# Antibody recognition of the NrdR ATP-cone domain

The target is the ATP-cone domain of the transcriptional repressor NrdR from Streptococcus pneumoniae.

Target sequence: LVVVKKDGTREQFSRDKIFNGIIRSAQKRPVSSDEINMVVNRIEQKLRGRNENEIQSEDIGSLVMEELAELDEITYVRFASVYRSFKDVSE

Starting antibody Fv, numbered sequentially along each chain: VH: QVQLVQSGAEVKKPGASVKVSCKASGYTFTKHFMHWVRQAPGQGLEWVGWIFPRKDSAFYAQKFRGRVTMTRDTSISTAYMELSRLRSDDTAVYYCARDLIIGNIPPHALDPWGRGTLVTVSS VL: QAVLTQPPSVSGAPGQRVTISCTGSSSFSGDGNGVHWYQQLPGTAPKLLIYENDERPSGVPDRFSGSKSGTSASLAITGLQAEDEADYYCQSLDISTLTFVFGGGTQLTVL

The predicted pose of the binder on its target:
């Protein structure tokens, strides 16, 4: 599964990049690593269920924001700020 | 089209409470944070706090904690701000404003704003 | 906590270019938070003018532009018109406190 970034570059889908991005935003929040892993699992399942070899990085960002809105609103606010700083979820 | 329609002007005495409403239309109410921002006469903009309607969760500026409560009713797409133990320096126009979302990612900018609700606190 | 500082007033003649600065305290520059600008015409609610430092919402003329460098952001207005006479506010999120911070506002006078 290949991620196409906003600048057109390509990289392999990385669960660890998404997980680490969320855990940084969830600092001192009542959100467990198990809950974050379940979020990442659901995101991966949704992306792979599209039967596409390439996905846009914006699609990952949208899925992360949808999950965080349900998981923890403070983490959601922080993650939105971090994501915009790096312009890609997987960075 | 997106609209935020606020309740009418209020006149209150010191020590009273006021509850201002903001009815949203033209977008998915639960998807966007709603902010409250006030402006005293001749003064600048002062952020009061936000509510996330999806989770009925609010976060307040430190100055207002203990006196402000933000709530919502998702069945009528309406947000509320209640300010208690009013004093004369709470006289201001109170705006609701929607947190913008671009491609499901909020930039933390406010668009649109309601027209404002004047709250006057006088003895 | 971040503080956003704006000049209290600026002025310009019709057709000229003016800039309005928004300078953050040391915590302002480092964390990828965009600076947003609002125009408030007399007697009206604020209106989003620029978001994310330099993006224009639909319907905002391209004579309004924004930029950010380090702890400082700037709103530029070219081809100044009488209708531009208003108060202008910058705003950002202070990630450390999770608070929305507005600058003190700048009154633009068109002479």
């Amino acid at each position: 599964l290949v991620v196409v970034k906003k600048d057109g570059t390509r990289e392999q889908f990385s669960r660890d990049k998404i997980f680490n991005g969320i855990i940084r935003s969830a600092q001192k929040r009542p959100v467990s690593s198990d809950e974050i892993n379940m979020v990442v699992n659901r995101i991966e399942q949704k992306l792979r269920g599209r039967n596409e070899n390439e996905i846009q990085s914006e699609d990952i960002g949208s899925l992360v924001m949808e999950e965080l809105a349900e998981l923890d609103e403070i983490t959601y606010v922080r993650f939105a700020s971090v994501y915009r700083s790096f312009k890609d979820v997987s960075e | 089209q997106v609209q935020l329609v606020q309740s009418g002007a209020e006149v209150k005495k010191p020590g009273a409470s006021v509850k201002v409403s903001c009815k949203a239309s033209g977008y998915t109410f639960t998807k966007h944070f709603m902010h409250w921002v006030r402006q005293a006469p001749g003064q600048g903009l002062e952020w009061v706090g936000w509510i996330f309607p999806r989770k009925d969760s609010a976060f307040y500026a430190q100055k207002f904690r203990g006196r402000v409560t933000m709530t919502r009713d998702t069945s009528i797409s309406t947000a509320y701000m209640e300010l208690s133990r009013l004093r004369s320096d709470d006289t201001a126009v109170y705006y609701c404003a929607r947190d913008l979302i671009i491609g499901n990612i909020p930039p933390h900018a406010l668009d649109p704003w309601g027209r404002g609700t004047l709250v006057t606190v006088s003895s | 906590q971040a503080v956003l500082t704006q000049p209290p007033s600026v002025s310009g003649a019709p057709g000229q270019r003016v800039t309005i600065s928004c300078t953050g305290s040391s915590s302002f520059s480092g964390d990828g938070n965009g600076v947003h600008w609002y125009q408030q015409l007399p007697g009206t609610a604020p209106k989003l003018l620029i978001y994310e430092n330099d993006e224009r919402p639909s319907g905002v003329p391209d004579r309004f532009s924004g930029s950010k460098s380090g702890t400082s952001a700037s709103l530029a207005i070219t081809g100044l018109q009488a209708e531009d006479e208003a108060d202008y506010y910058c705003q950002s999120l202070d990630i450390s406190t999770l608070t929305f911070v507005f600058g003190g506002g700048t009154q633009l006078t068109v002479l």

All structures and binding outcomes here are computed predictions, and none comes from an experiment.

## Heavy CDR-H1 and CDR-H3

Heavy F33->L/I101->P gives a better predicted binder than the start and becomes the working design. Heavy F33 rests against target E73, Y76 and V77, whereas leucine only grazes V77, and heavy P101 gives up a faint contact with target Y76. Meanwhile, heavy W50 reaches target V77 and heavy I105 reaches target A80. The smaller residues may let their neighbours settle, but neither substitution can be credited alone.

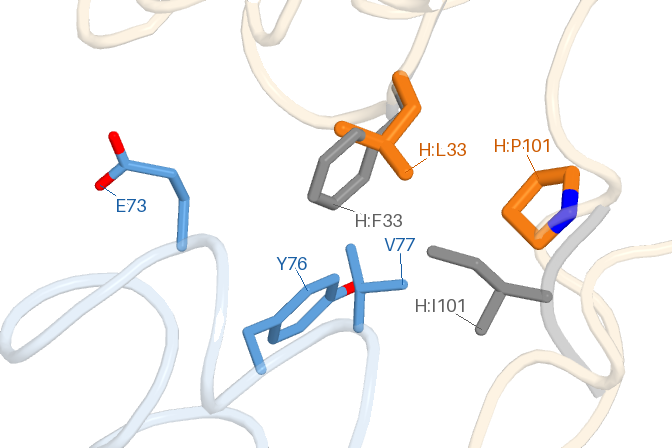
Heavy F33->L/I101->P near target E73, Y76 and V77, with old side chains gray, new ones orange and target residues blue. Dashes in these pictures mark polar contacts in a single prediction; the text follows the consensus of the predictions, so the two can differ.

Heavy P107->K/H108->Q with light P57->L outperforms the working design in silico, and all three substitutions are carried forward. Heavy Q108 keeps the histidine's hydrogen bond to the backbone of target V77 while shifting its packing to S81. Heavy K107 merely brushes target R84, and light position 57 makes no lasting contact before or after. These modest changes do not clearly explain the gain.

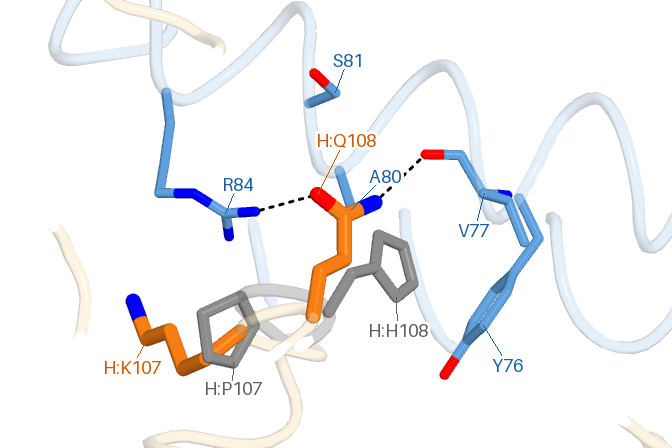
Heavy P107->K/H108->Q beside target V77, S81 and R84.

Heavy N104->P with light D31->G leaves predicted binding about level and is not retained. Proline cannot reproduce the hydrogen bonds from heavy N104 to target S62, but lies against target E58 and S62, while light G31 skims target F86. New packing by heavy I105 on target M65 and A80 may offset the lost bonds.

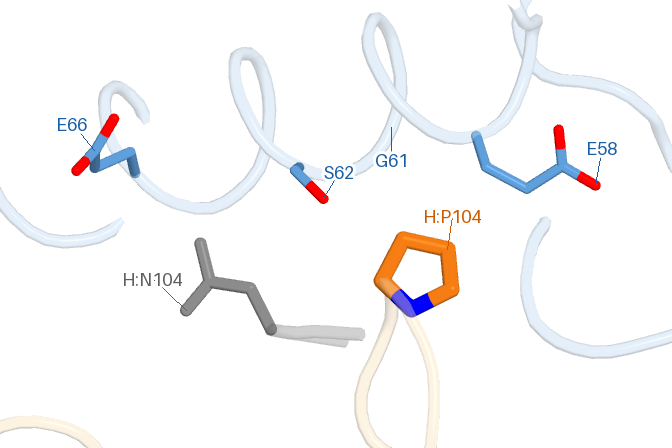
Heavy N104->P among target E58, G61, S62 and E66.

The mutant combining heavy F52->Y/Q108->H with light G32->S performs much like the working design in silico, so nothing is adopted. Heavy Y52 keeps target A69 and Y76 but releases E73, and light S32 meets target V82. Histidine at heavy 108 preserves the bond to the target V77 backbone, suggesting that either polar side chain can serve here.

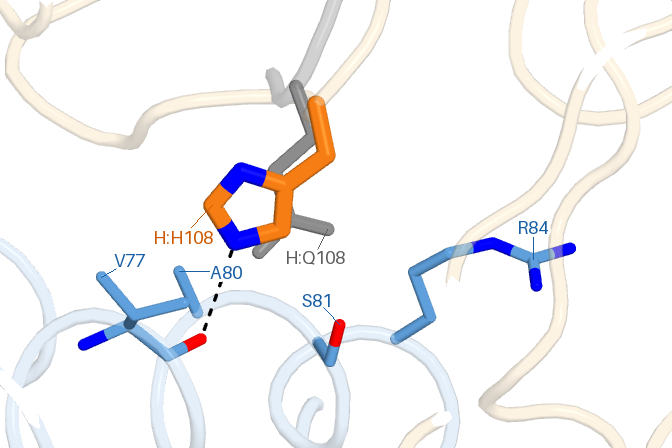
Heavy Q108->H with target V77, A80, S81 and R84.

## Heavy CDR-H2 and the target helix around S81

Heavy K55->R/N104->P/Q108->F is expected to be a weaker binder and is set aside. Heavy R55 gains a salt bridge to target E73, but heavy S57 loses its hydrogen bond to that residue. Heavy F108 covers target V77, A80 and S81 without bonding to the V77 backbone. Since heavy P104 is tolerated in an earlier mutant, suspicion falls on the other two substitutions.

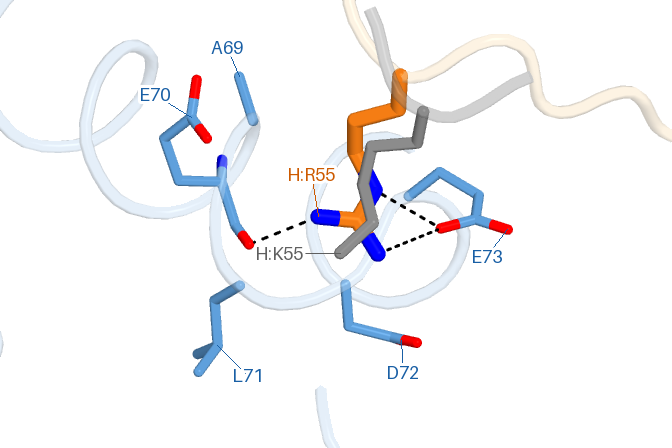
Heavy K55->R near target A69, E70 and E73.

With heavy K55->R/P106->N/Q108->F, the antibody is a far poorer predicted binder, and the working design stands. Heavy P106 nestles against target M65, Y76 and A80, whereas asparagine finds no stable partner. The binding pose shifts, bringing heavy I102 onto target M65, A69 and Y76. Heavy R55 and F108 also occur in the preceding mutant, so the deeper loss plausibly reflects replacing a rigid, nonpolar ring on a hydrophobic patch.

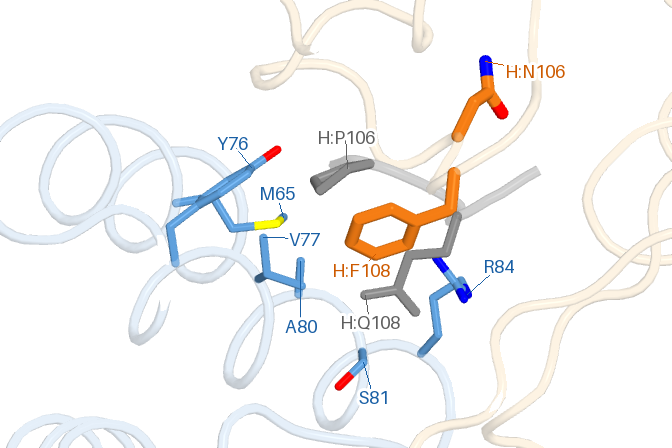
Heavy P106->N/Q108->F with target M65, Y76, V77, A80 and S81.

Heavy Q108->Y with light E52->T underperforms in silico and is dropped. Heavy Y108 retains the bond to the target V77 backbone and broadens its packing, but light T52 loses both the salt bridge and the packing that glutamate makes with target R84. The missing charge pair is a likely cost, although the bulky tyrosine may contribute.

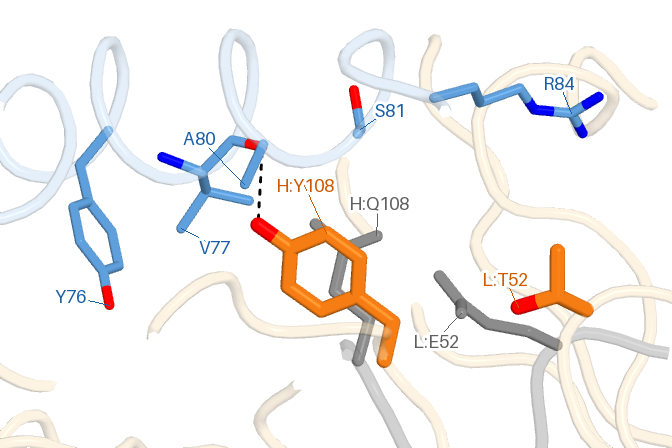
Heavy Q108->Y and light E52->T around target V77, S81 and R84.

A poorer predicted binder results from heavy K107->P with light D31->P/I95->L, and it is not kept. Locally the light chain gains, with its P31 backbone bonding to target S85 and its L95 lying against target S81 and V82. Heavy 107 still only grazes target R84, but neighbouring heavy P106 loses target M65, and heavy F52 loses target Y76. Losses on the heavy side may outweigh the additions.

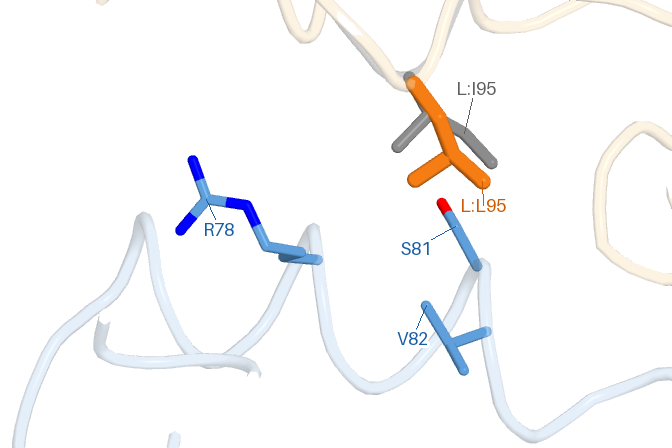
Light I95->L beside target R78, S81 and V82.

Heavy K107->P/Q108->H, which restores two starting residues, is predicted to bind about as well as the working design, which stays unchanged. The faint contact with target R84 and the bond to the target V77 backbone both persist. Heavy K107 and Q108 therefore seem dispensable as a pair, and the gain seen when they enter alongside light L57 remains unexplained by contacts.

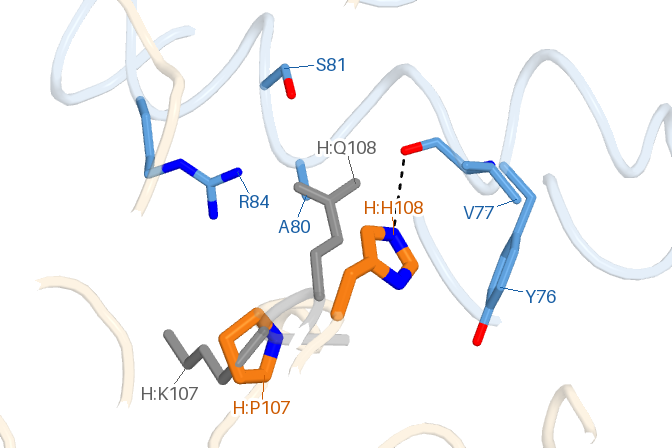
Heavy K107->P/Q108->H near target V77, A80, S81 and R84.

Heavy R54->N/K55->R with light I95->G makes little difference in silico and is not carried forward. Heavy N54 trades the salt bridge with target E70 for hydrogen bonds to E70 and the A69 backbone, while heavy R55 pairs with target E73. Light G95 sheds only a marginal contact with target S81. This acidic patch appears to accept different polar arrangements, which also makes heavy R55 a less likely cause of the earlier losses.

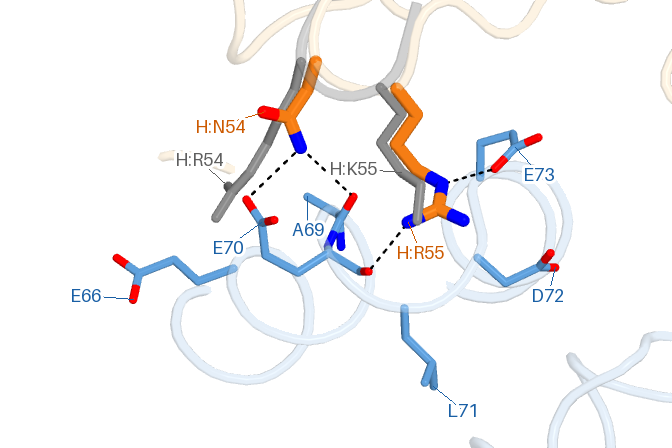
Heavy R54->N/K55->R facing target A69, E70 and E73.

## The surroundings of target V77

Heavy L33->F/G103->N is expected to be a much weaker binder and is discarded. Heavy F33 presses on target Y76 and V77, and heavy N103 adds contacts with target E58 and S62, yet heavy W50 loses target E73 and V77. This echoes the first mutant and suggests that phenylalanine hinders the tryptophan. Losing a flexible glycine at heavy 103 could also strain the loop.

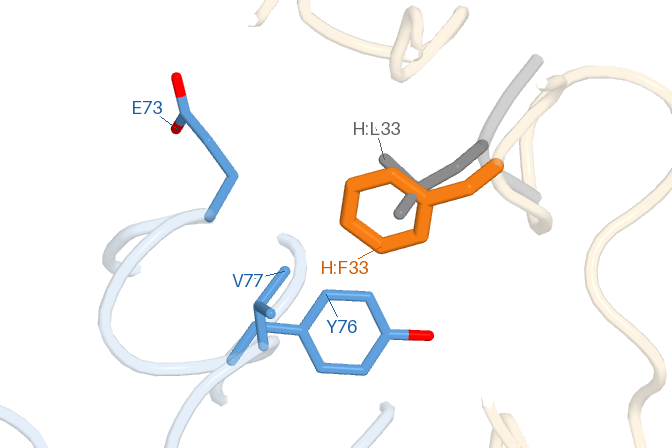
Heavy L33->F next to target E73, Y76 and V77.

Heavy W50->K with light D31->S underperforms by a wide margin in silico and is rejected. The tryptophan spans target E73, I74 and V77, whereas lysine scarcely reaches V77, and heavy Q108 loses its bond to that residue's backbone. Light S31 gains a hydrogen bond to target S85 without rescuing the mutant. A flexible, charged chain probably cannot replace a broad ring over target I74 and V77.

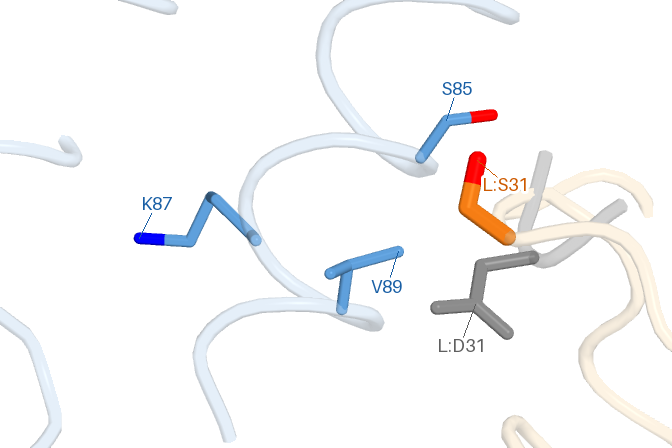
Light D31->S with target S85, K87 and V89.

Heavy W50->P/G103->T/Q108->T yields a far poorer predicted binder, leaving the working design in place. The antibody cannot be placed reliably on the target, so no new contacts can be read. Removal of heavy W50 is a reasonable suspect, but either threonine may add to the damage.

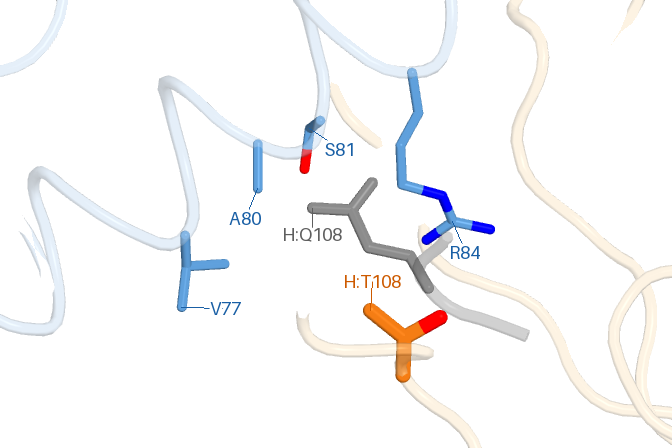
Heavy Q108->T and target V77, A80, S81 and R84.

Heavy P101->I with light V35->A/F100->Y is a slightly better predicted binder and becomes the working design. The restored heavy I101 brushes target Y76, light Y100 just reaches target V77, and light A35 has no persistent target contact. Elsewhere, heavy I105 gains target Y83 and light I95 gains target R78. The small benefit may come from subtle repacking that cannot be assigned to one substitution.

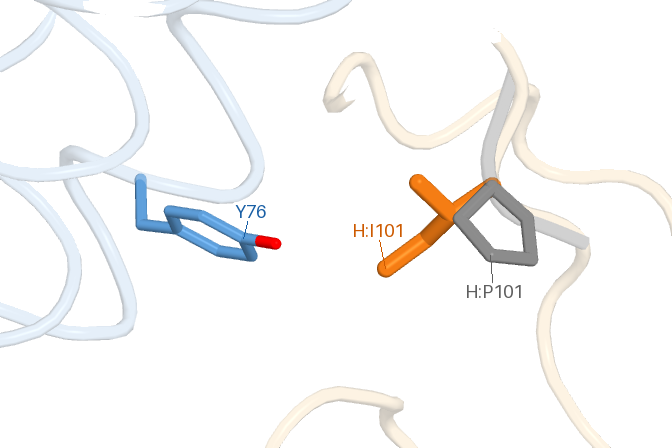
Heavy P101->I beside target Y76.

## The CDR-H3 tip and the light-chain rim

Heavy G103->Y/N104->F/I105->N is expected to be a far weaker binder and is not adopted. In the working design, heavy N104 hydrogen-bonds to target S62 and E66, and heavy I105 sits against target G61 and Y83. The mutant has no dependable modelled placement, so it is only an inference that adjacent rings and the loss of isoleucine disrupt this fit.

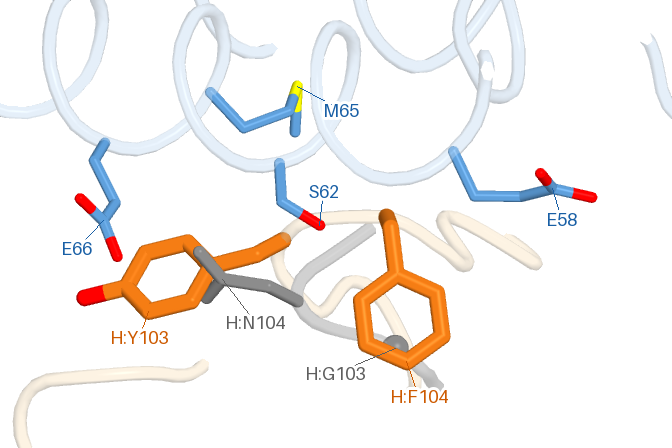
Heavy G103->Y/N104->F with target E58, S62, M65 and E66.

Combining heavy F52->N/I105->Y with light G32->S gives a much poorer predicted binder, which is set aside. Heavy Y105 extends to target M65, R84 and F86, but heavy N52 exchanges packing on target A69 and E73 for a hydrogen bond to the A69 backbone. Light S32 still engages target S81 yet lacks the glycine's backbone bonds to target R84 and S85. The tyrosine's wider reach does not compensate, and may itself displace the loop.

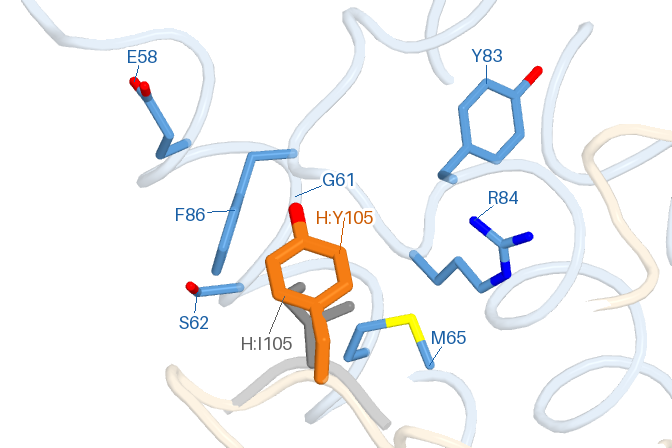
Heavy I105->Y among target G61, M65, Y83, R84 and F86.

Light D31->P/I95->L performs on a par with the working design in silico and is not retained. Packing by light 31 moves from target S85 to D88, and that of light 95 from target R78 to S81. The earlier loss with this pair may thus depend on the accompanying heavy K107->P, although the working design has changed in between.

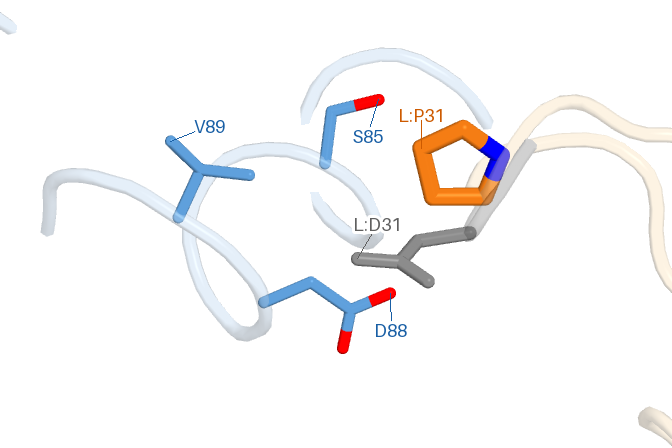
Light D31->P near target S85, D88 and V89.

## The whole interface

The best design overall carries heavy F33->L/P107->K/H108->Q and light V35->A/P57->L/F100->Y. It is expected to be a far stronger binder than the start, and its interface is modelled with moderate confidence.

Final sequence: VH: QVQLVQSGAEVKKPGASVKVSCKASGYTFTKHLMHWVRQAPGQGLEWVGWIFPRKDSAFYAQKFRGRVTMTRDTSISTAYMELSRLRSDDTAVYYCARDLIIGNIPKQALDPWGRGTLVTVSS VL: QAVLTQPPSVSGAPGQRVTISCTGSSSFSGDGNGAHWYQQLPGTAPKLLIYENDERLSGVPDRFSGSKSGTSASLAITGLQAEDEADYYCQSLDISTLTYVFGGGTQLTVL

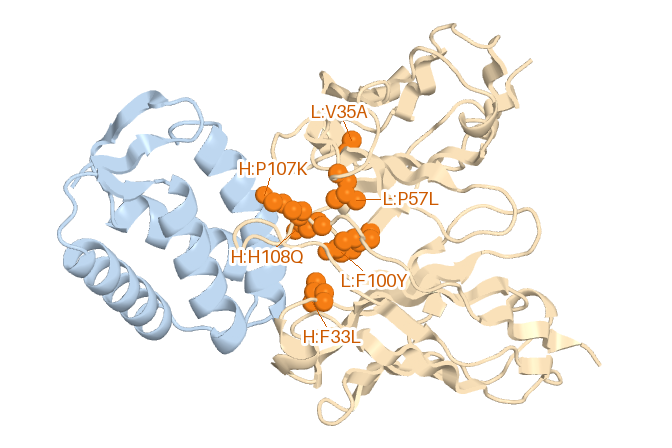
The final complex, with the target pale blue, the binder pale orange and side chains that differ from the start as orange spheres.

The predictions favor a nonpolar centre against the target's helices, although every mutant combines substitutions and individual preferences remain inferences. That centre has a broad aromatic at heavy 50 over target I74 and V77, with leucine rather than phenylalanine at heavy 33. It also has phenylalanine or tyrosine at heavy 52 against target A69, isoleucine at heavy 105 against target G61 and Y83, and proline at heavy 106 on target M65, Y76 and A80.

Around it, the predictions favor basic or hydrogen-bonding residues at heavy 54, 55 and 57 facing target E70 and E73, glutamine or histidine at heavy 108 for the target V77 backbone, and an acid at light 52 opposite target R84. Light 31 and 95 tolerate variation, and heavy 104 accepts proline. The predictions argue against replacing heavy G103, putting phenylalanine or tyrosine at heavy 108, or making the central packing residues polar, even when the mutant gains contacts elsewhere.